# An antibody Fv against a RelE/ParE family toxin

How does an antibody grip a largely helical surface where acidic and amide side chains lie among isoleucines and tyrosines? Covering the nonpolar groups also takes water away from their polar neighbours. That is the problem posed by this site on a type II toxin-antitoxin system RelE/ParE family toxin from Vibrionaceae.

Target: MAQPEILYTETCYNTIDDRINYFSQWNDENAVIERMEVLINRFENNVSDNPEIYSRCRELSEFGITDIRQFSADGFRVLYEYNETLNKITVLLLLSDKQDLQKTLVDYCLIYK

Starting design: VH: QVQLQESGPGLVKPSETLSLTCTVSGFSISDYPLHWVRQAPGKGLEWLGVINGNGSTYYNTPFTSRLTISVDTSKNQFSLKLSSVTAADTAVYYCARQLDFALEHWGQGTLVTVSS VL: EIVLTQSPDFQSVTPKEKVTITCRASQSIKLWLHWYQQKPDQSPKLLIKHATSLESGIPSRFSGSGSGTDFTLTINSLEAEDAATYYCQQSRGQRWTFGQGTKLEIK

Folding the sequences together gives this model.
């Protein structure tokens, strides 16, 4: 079976940069970057075998957005969608478990501007 | 000790397929993204593409129709195939291992000449 | 595509001088810029990652600075062995690019 193409949005890269900047206040920056690389590798390895195995994001489903799934590991969530026709994964956001998803969407989405 | 070594024919005829193998040791190829980079004589470095541990590939835009990067985990090798080559594809080809989103280990490089 | 433009293309330098090389990105790449050294007939060697982090085993006379779109590699007291071509490279996103290179020669 062909492996899915995995694409990261600019917003997703910005959320990764934000988490690196945040955790680097308390930790060595190189160690934080390594932790992010490990997380991304884990995400890609797990989602590539079966893109539809992970649950849809409950918070977004409550707002009627039902096609976004989440992968959770190491205190983080990675939000993505899967297009079966194109066999393509689009990675939308990375956030820590303690971040408020709705606030994060406002900060990075144009829902309120 | 981490090592990468390119191998393959040094001479390829125009319109044929250039095929190279990178043999690695000191790590498992499934654990790190692996890249191909080339350098035409007297020119700069050109990124060709990457294969991730899960087998996903991403290619530089000019090469999307001609380039294939693949992996053989049983041999701890990954490979490059570039179809329909011309003299413009004459270059030293390097394989490299990604760490911390940078290319921290490189092979020695192998010159491939495209000539009749 | 993110284009990296280095300056200068070529510089003839005297030992013990301070040398600076710049790299400008066509759009913000935050901290995702790396510097490589390539001596004649050798593979590139990583010097600096993430704009400022000196790679293990690299002499402290090398340093990097900048973020966003403007980056600088500095060699504070040039030694003869530093004659080489220097490349910047960005890893923001999934398609990576190199600058065109800066060749340093010793006078």
């Amino acid at each position: 079976m062909a492996q899915p193409e995995i694409l990261y949005t600019e917003t997703c890269y910005n959320t990764i940069d934000d988490r690196i900047n945040y955790f680097s206040q308390w930790n060595d920056e190189n160690a934080v970057i390594e932790r992010m690389e490990v997380l991304i590798n884990r995400f890609e390895n797990n989602v590539s075998d079966n893109p539809e195995i992970y649950s849809r994001c409950r918070e977004l489903s409550e707002f009627g957005i039902t096609d976004i799934r989440q992968f959770s590991a190491d205190g983080f969530r990675v939000l993505y969608e899967y297009n079966e026709t194109l066999n393509k994964i689009t990675v939308l956001l990375l956030l820590s478990d303690k971040q408020d998803l709705q606030k994060t969407l406002v900060d990075y989405c144009l829902i309120y501007k | 000790q981490v090592q990468l070594q390119e191998s393959g024919p040094g001479l390829v005829k125009p319109s044929e397929t250039l095929s190279l193998t990178c043999t690695v040791s000191g790590f498992s190829i499934s654990d790190y993204p692996l890249h191909w980079v080339r350098q035409a004589p007297g020119k700069g470095l050109e990124w060709l593409g990457v294969i991730n541990g899960n087998g996903s590939t991403y290619y530089n835009t000019p090469f999307t129709s001609r380039l294939t990067i693949s992996v053989d985990t049983s041999k701890n090798q990954f490979s490059l195939k570039l179809s329909s080559v011309t003299a413009a594809d004459t270059a030293v080809y390097y394989c490299a291992r990604q760490l911390d989103f940078a290319l921290e280990h490189w092979g020695q490089g192998t010159l491939v000449t495209v000539s009749s | 595509e993110i284009v990296l433009t280095q300056s200068p293309d070529f510089q003839s330098v005297t030992p013990k001088e301070k040398v600076t090389i710049t790299c400008r990105a066509s759009q913000s790449i935050k901290l995702w810029l790396h510097w490589y050294q390539q001596k004649p007939d050798q593979s590139p060697k990583l010097l600096i990652k993430h704009a400022t982090s000196l790679e293990s085993g690299i002499p402290s006379r090398f340093s990097g600075s900048g973020s966003g779109t403007d980056f600088t590699l500095t060699i504070n007291s040039l030694e003869a062995e530093d004659a080489a071509t220097y490349y910047c490279q960005q890893s923001r996103g999934q398609r990576w690019t190199f600058g065109q290179g800066t060749k340093l020669e010793i006078k």

All structures and outcomes here are computed, so they are plausible predictions that no measurement has confirmed. Residues are numbered sequentially along each chain, without an antibody numbering scheme.

## Round 1: heavy-chain D100S

What happens when an aspartate in CDR-H3 becomes serine?

Prediction: The modelled interaction gets stronger, and the mutation is carried forward. Aspartate holds a negative charge near the target's E34 and E37. Serine keeps the backbone hydrogen bond to E37 and adds a hydrogen bond to E34, although light-chain S53 loses its bond to target N30. Trading repulsion for a hydrogen bond probably explains the gain.

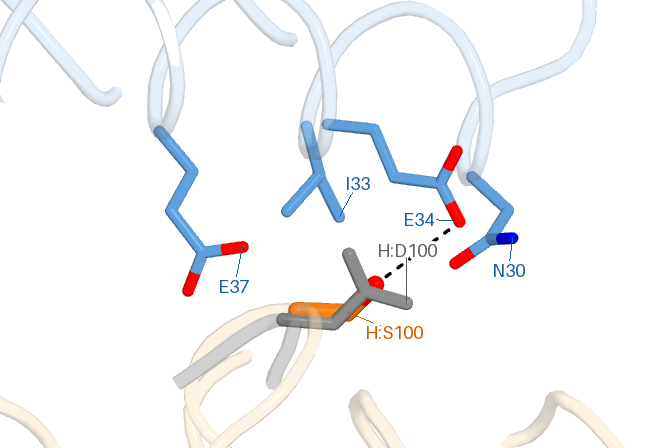
Heavy-chain D100S, with the old side chain gray, the new one orange, and target N30, I33, E34 and E37 blue. Only one of the repeated predictions is pictured each time, with dashes for its possible hydrogen bonds; the text follows the consensus of the predictions, so the two can differ.

## Round 2: heavy-chain L99V

Does shortening the neighbouring leucine to valine matter?

Prediction: The variant ranks about level with the best design so far, so leucine stays. Either side chain only grazes target E37. Light-chain H50 and S53 gain hydrogen bonds to target N30 while heavy-chain S100 loses its bond to target E34, changes that may cancel out.

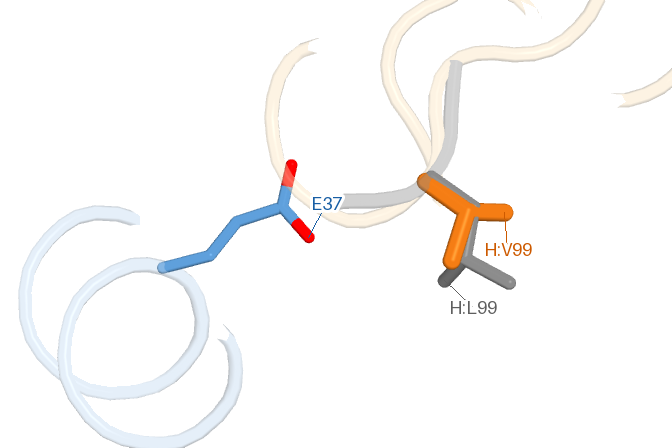
Heavy-chain L99V beside target E37.

## Round 3: light-chain R92M

What follows when methionine replaces an arginine in CDR-L3?

Prediction: A large predicted loss, and arginine is retained. Arginine forms salt bridges with the target's E10 and D17, lies against Y13 and hydrogen-bonds to N14. The methionine variant cannot be placed reliably on the target. Methionine is long and flexible too, which suggests that the missing charged, hydrogen-bonding tip is what matters.

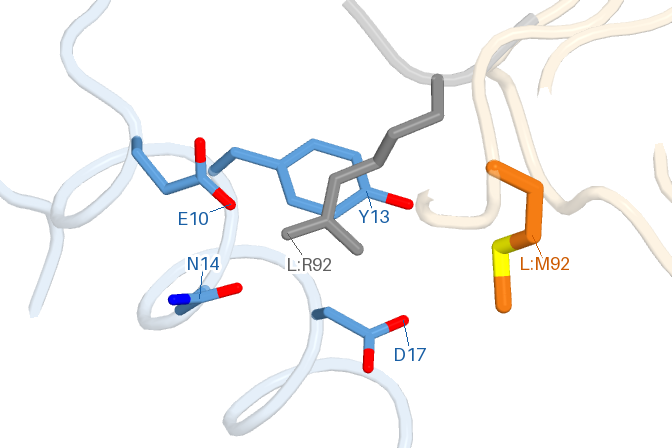
Light-chain R92M with target E10, Y13, N14 and D17.

## Round 4: light-chain R92Y

How does tyrosine fare at the same position?

Prediction: It ranks far lower and is set aside. Again, no dependable arrangement of the complex emerges. A ring and a hydroxyl could in principle offer packing and a hydrogen bond, but neither can replace arginine's salt bridges to target E10 and D17.

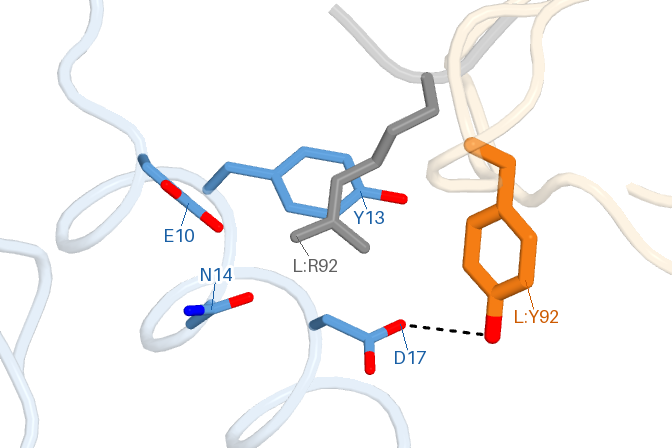
Light-chain R92Y with target E10, Y13, N14 and D17.

## Round 5: light-chain G93F

What if the adjacent glycine becomes phenylalanine?

Prediction: The variant underperforms in silico by a wide margin, so glycine stays. Glycine makes only slight contact with target Y13, and with phenylalanine the binding geometry becomes uncertain. The loop may lack room for a ring, or need a backbone shape that glycine adopts easily.

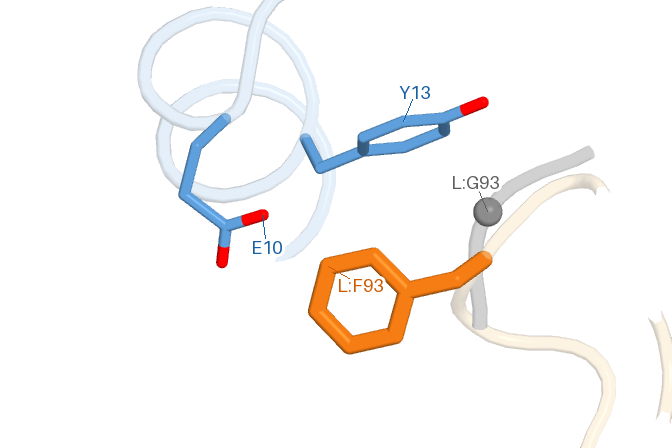
Light-chain G93F laid onto the earlier design's pose, with target E10 and Y13.

## Round 6: light-chain L31P

What does proline do in place of a CDR-L1 leucine?

Prediction: The modelled interaction gets much weaker, and the mutation is dropped. Leucine merely brushes target E29 and I33, so lost contacts hardly explain this, and the variant gives no trustworthy complex to inspect. Proline may distort the backbone between light-chain K30 and W32, which both engage target D17.

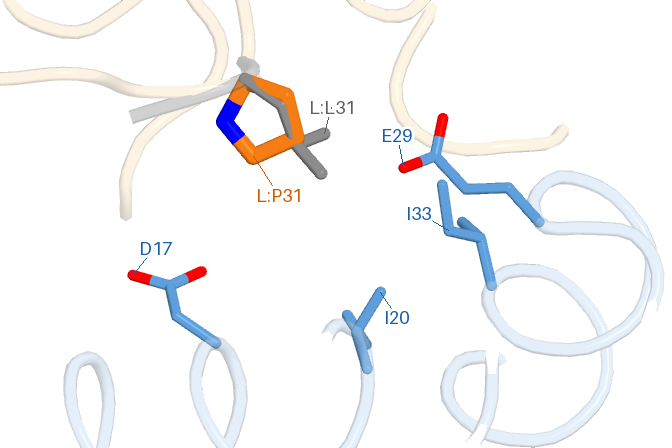
Light-chain L31P superimposed on the earlier design's pose, with target D17, I20, E29 and I33.

## Round 7: heavy-chain N54S

How does CDR-H2 respond when an asparagine becomes serine?

Prediction: This variant ranks higher and becomes the best design so far. Asparagine rests against target N45 and hydrogen-bonds to S48. Serine instead sits against target E44 and makes a backbone hydrogen bond to N45, while heavy-chain N52 gains a bond to E44. The smaller side chain may let the loop settle more favorably against the helix.

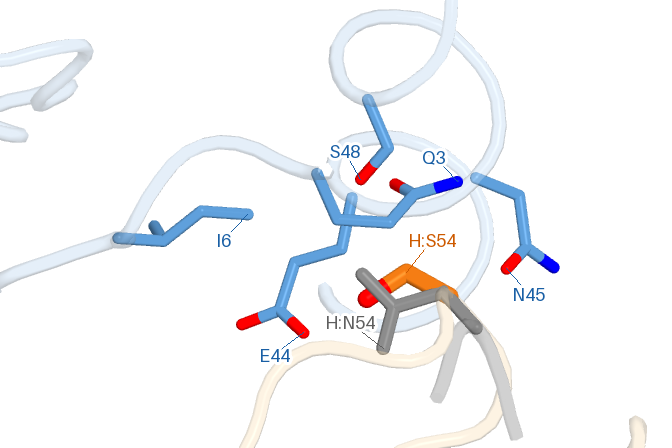
Heavy-chain N54S with target Q3, I6, E44, N45 and S48.

## Round 8: heavy-chain P33F

What comes of exchanging a CDR-H1 proline for phenylalanine?

Prediction: A large predicted gain, which is carried forward. Proline scarcely reaches target N41, whereas phenylalanine lies across I40, N41 and E44. Heavy-chain S30 and G53 gain backbone hydrogen bonds to target N45, and heavy-chain N52 gains a hydrogen bond to target S48.

Some contacts disappear: heavy-chain S54's packing against target E44, heavy-chain Y58's bond to the backbone of target I6, and light-chain K30's packing against target D17. The ring probably fills unused space over the helix, though releasing proline's backbone constraint may also contribute.

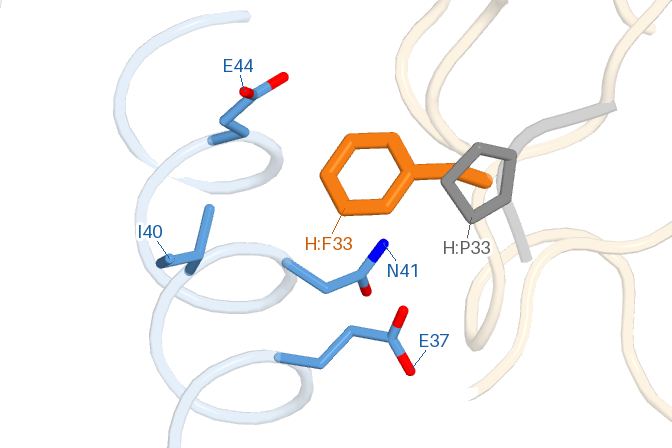
Heavy-chain P33F with target E37, I40, N41 and E44.

## Round 9: heavy-chain D31N

Does it matter if a CDR-H1 aspartate becomes its neutral amide?

Prediction: The ranking is essentially unchanged, and aspartate remains. Both residues only skim target N41, and light-chain K30 loses a hydrogen bond to target N14. Unlike the aspartate of round 1, this one has no evident repulsion to relieve.

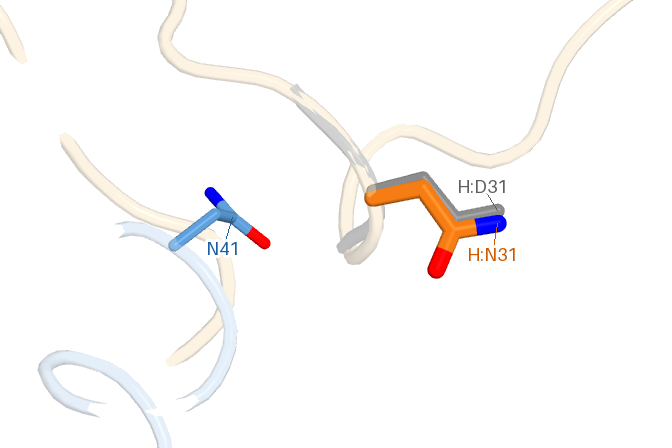
Heavy-chain D31N beside target N41.

## Round 10: light-chain G93P

What happens when the CDR-L3 glycine becomes proline?

Prediction: The design ranks far lower, so glycine is kept. Where glycine hardly meets target Y13, proline presses against it and adds a backbone hydrogen bond. Light-chain K30 regains packing with target D17, while heavy-chain L99 loses packing with target E34. These contacts do not explain the loss. Taken with phenylalanine, the result suggests a need for glycine's small size or backbone freedom.

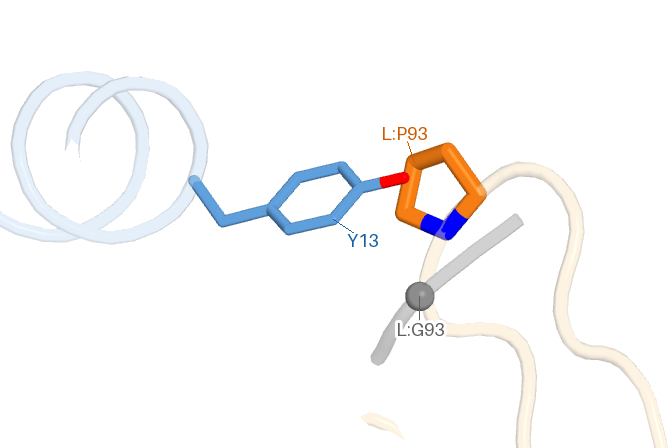
Light-chain G93P beside target Y13.

## Round 11: light-chain R92S

How does a small polar serine compare with the CDR-L3 arginine?

Prediction: The modelled interaction becomes far weaker, and arginine stays. The antibody adopts a different pose in which serine has only glancing contact with target Y13, without arginine's links to E10, N14 and D17. All three replacements lack a positive charge, the likeliest common cause of their losses.

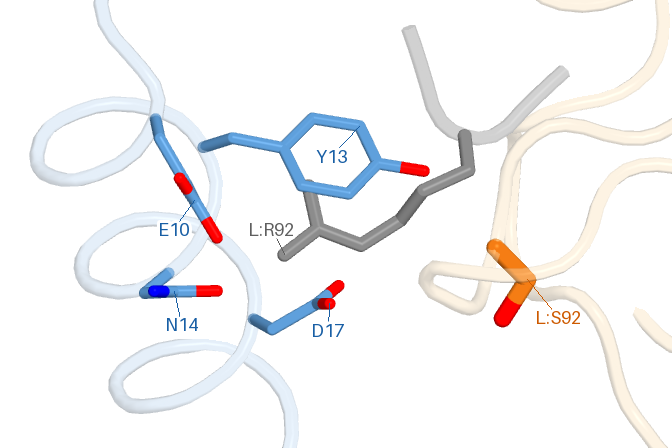
Light-chain R92S with target E10, Y13, N14 and D17.

## Round 12: heavy-chain S30G

What if a CDR-H1 serine is trimmed to glycine?

Prediction: There is no clear predicted gain or loss, and serine is retained. The hydrogen bond to target N45 comes from the backbone, so glycine makes it too. Heavy-chain L99 loses its packing against target E34 at little apparent cost.

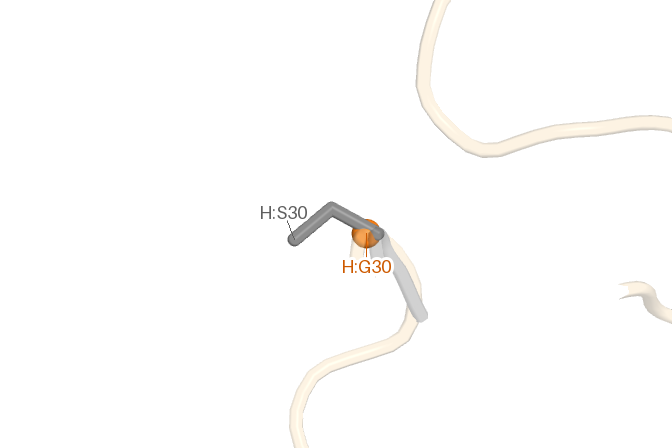
Heavy-chain S30G, with no target residue near enough to be drawn.

## Round 13: heavy-chain S56R

What does arginine do in place of this CDR-H2 serine?

Prediction: It underperforms in silico and is not kept. Serine hydrogen-bonds to target S48 and the backbone of P4, and lies against I6. Arginine keeps the I6 contact but trades those bonds for a backbone hydrogen bond to target Q3 and a salt bridge with E44.

Nearby, heavy-chain N52 and S54 gain bonds to target N45 as heavy-chain S30 loses its own. Heavy-chain F33 also loses packing with target I40, and heavy-chain N52 its bond to target E44. The salt bridge apparently cannot repay this disturbance.

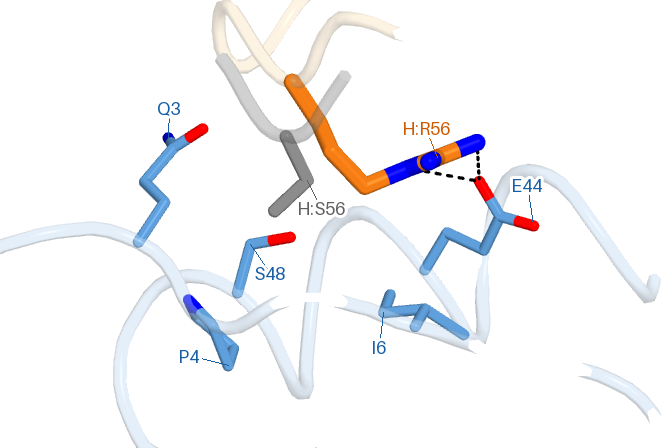
Heavy-chain S56R with target Q3, P4, I6, E44 and S48.

## Round 14: heavy-chain G53A

Does adding a methyl group to a CDR-H2 glycine change anything?

Prediction: The modelled interaction holds about steady, and glycine stays. Both residues make the backbone hydrogen bond to target N45, and the methyl seems to fit without adding anything.

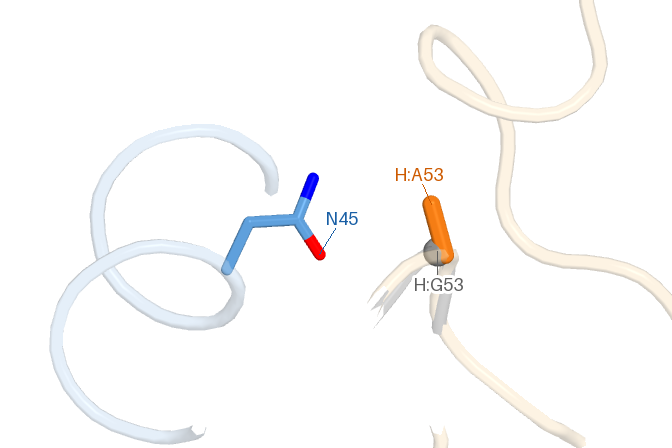
Heavy-chain G53A beside target N45.

## Round 15: light-chain L31K

How does lysine fare in place of the CDR-L1 leucine?

Prediction: It ranks alongside the best design so far and is not adopted. Leucine has marginal contact with target E29 and I33, while lysine lies against E29 and forms a salt bridge with it. The cost of shedding water and ordering a flexible side chain may offset that pairing. Tolerance of lysine also fits the idea that proline's penalty here comes from the backbone.

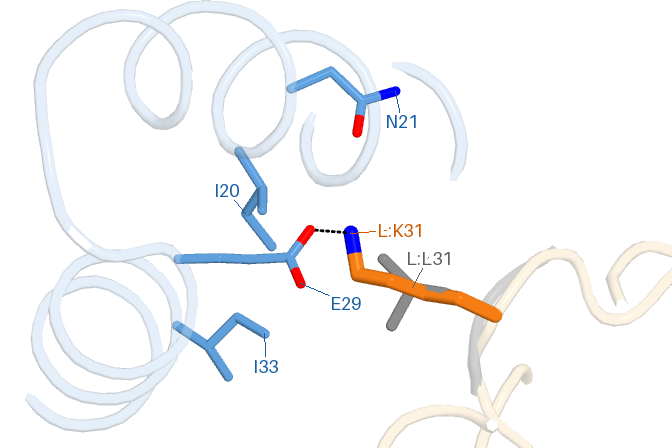
Light-chain L31K with target I20, N21, E29 and I33.

## Round 16: heavy-chain S100T

What happens when the CDR-H3 serine grows into threonine?

Prediction: The two perform about equally in silico, so serine remains. Threonine exchanges hydrogen bonds to target N30 and E34 for packing against I33 and E34, keeping the backbone bond to E37. Heavy-chain S30 gains a backbone hydrogen bond to target N41. The trade looks even, and both residues avoid aspartate's charge.

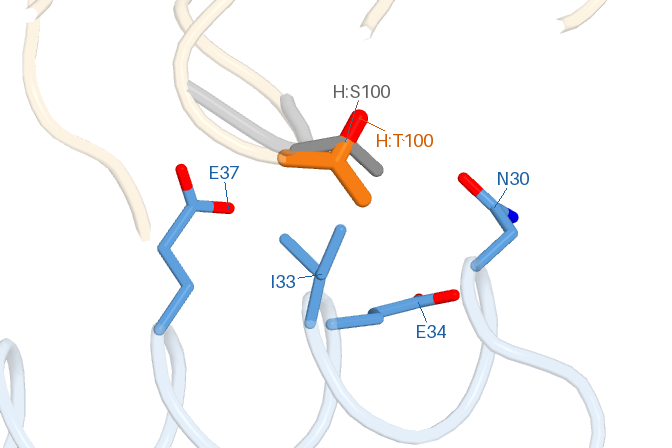
Heavy-chain S100T with target N30, I33, E34 and E37.

## Heavy-chain P33F, N54S and D100S together

The best design overall carries these three mutations. It ranks far higher than the start, and its interface is predicted with confidence.

Final design: VH: QVQLQESGPGLVKPSETLSLTCTVSGFSISDYFLHWVRQAPGKGLEWLGVINGSGSTYYNTPFTSRLTISVDTSKNQFSLKLSSVTAADTAVYYCARQLSFALEHWGQGTLVTVSS VL: EIVLTQSPDFQSVTPKEKVTITCRASQSIKLWLHWYQQKPDQSPKLLIKHATSLESGIPSRFSGSGSGTDFTLTINSLEAEDAATYYCQQSRGQRWTFGQGTKLEIK

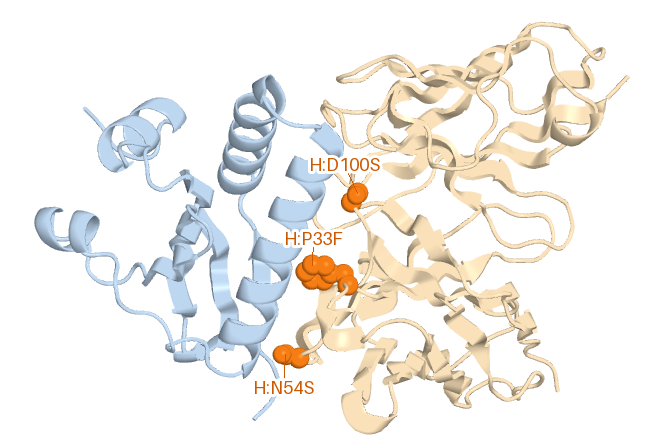
The whole final complex, with the target pale blue, the antibody pale orange, and heavy-chain P33F, N54S and D100S as orange spheres.

So what does this target want from a binder? On the light chain, the predictions favor arginine at 92, facing target E10 and D17, with glycine beside it at 93. Light-chain K30 and W32 also engage target D17, and light-chain Q94 hydrogen-bonds to the target's strand backbone, although no round tests these three.

On the heavy chain, they favor phenylalanine at 33 over target I40, N41 and E44, small polar serines at 54 and 56 near target N45 and S48, and a neutral serine or threonine at 100. The untested heavy-chain Q98 and F101 add contacts around target E37.

The predictions argue against a negative charge beside target E34 and E37, arginine at heavy-chain 56, proline at light-chain 31, and replacing light-chain R92 or G93. Even on this acidic surface, an extra salt bridge does not by itself promise a stronger modelled interaction.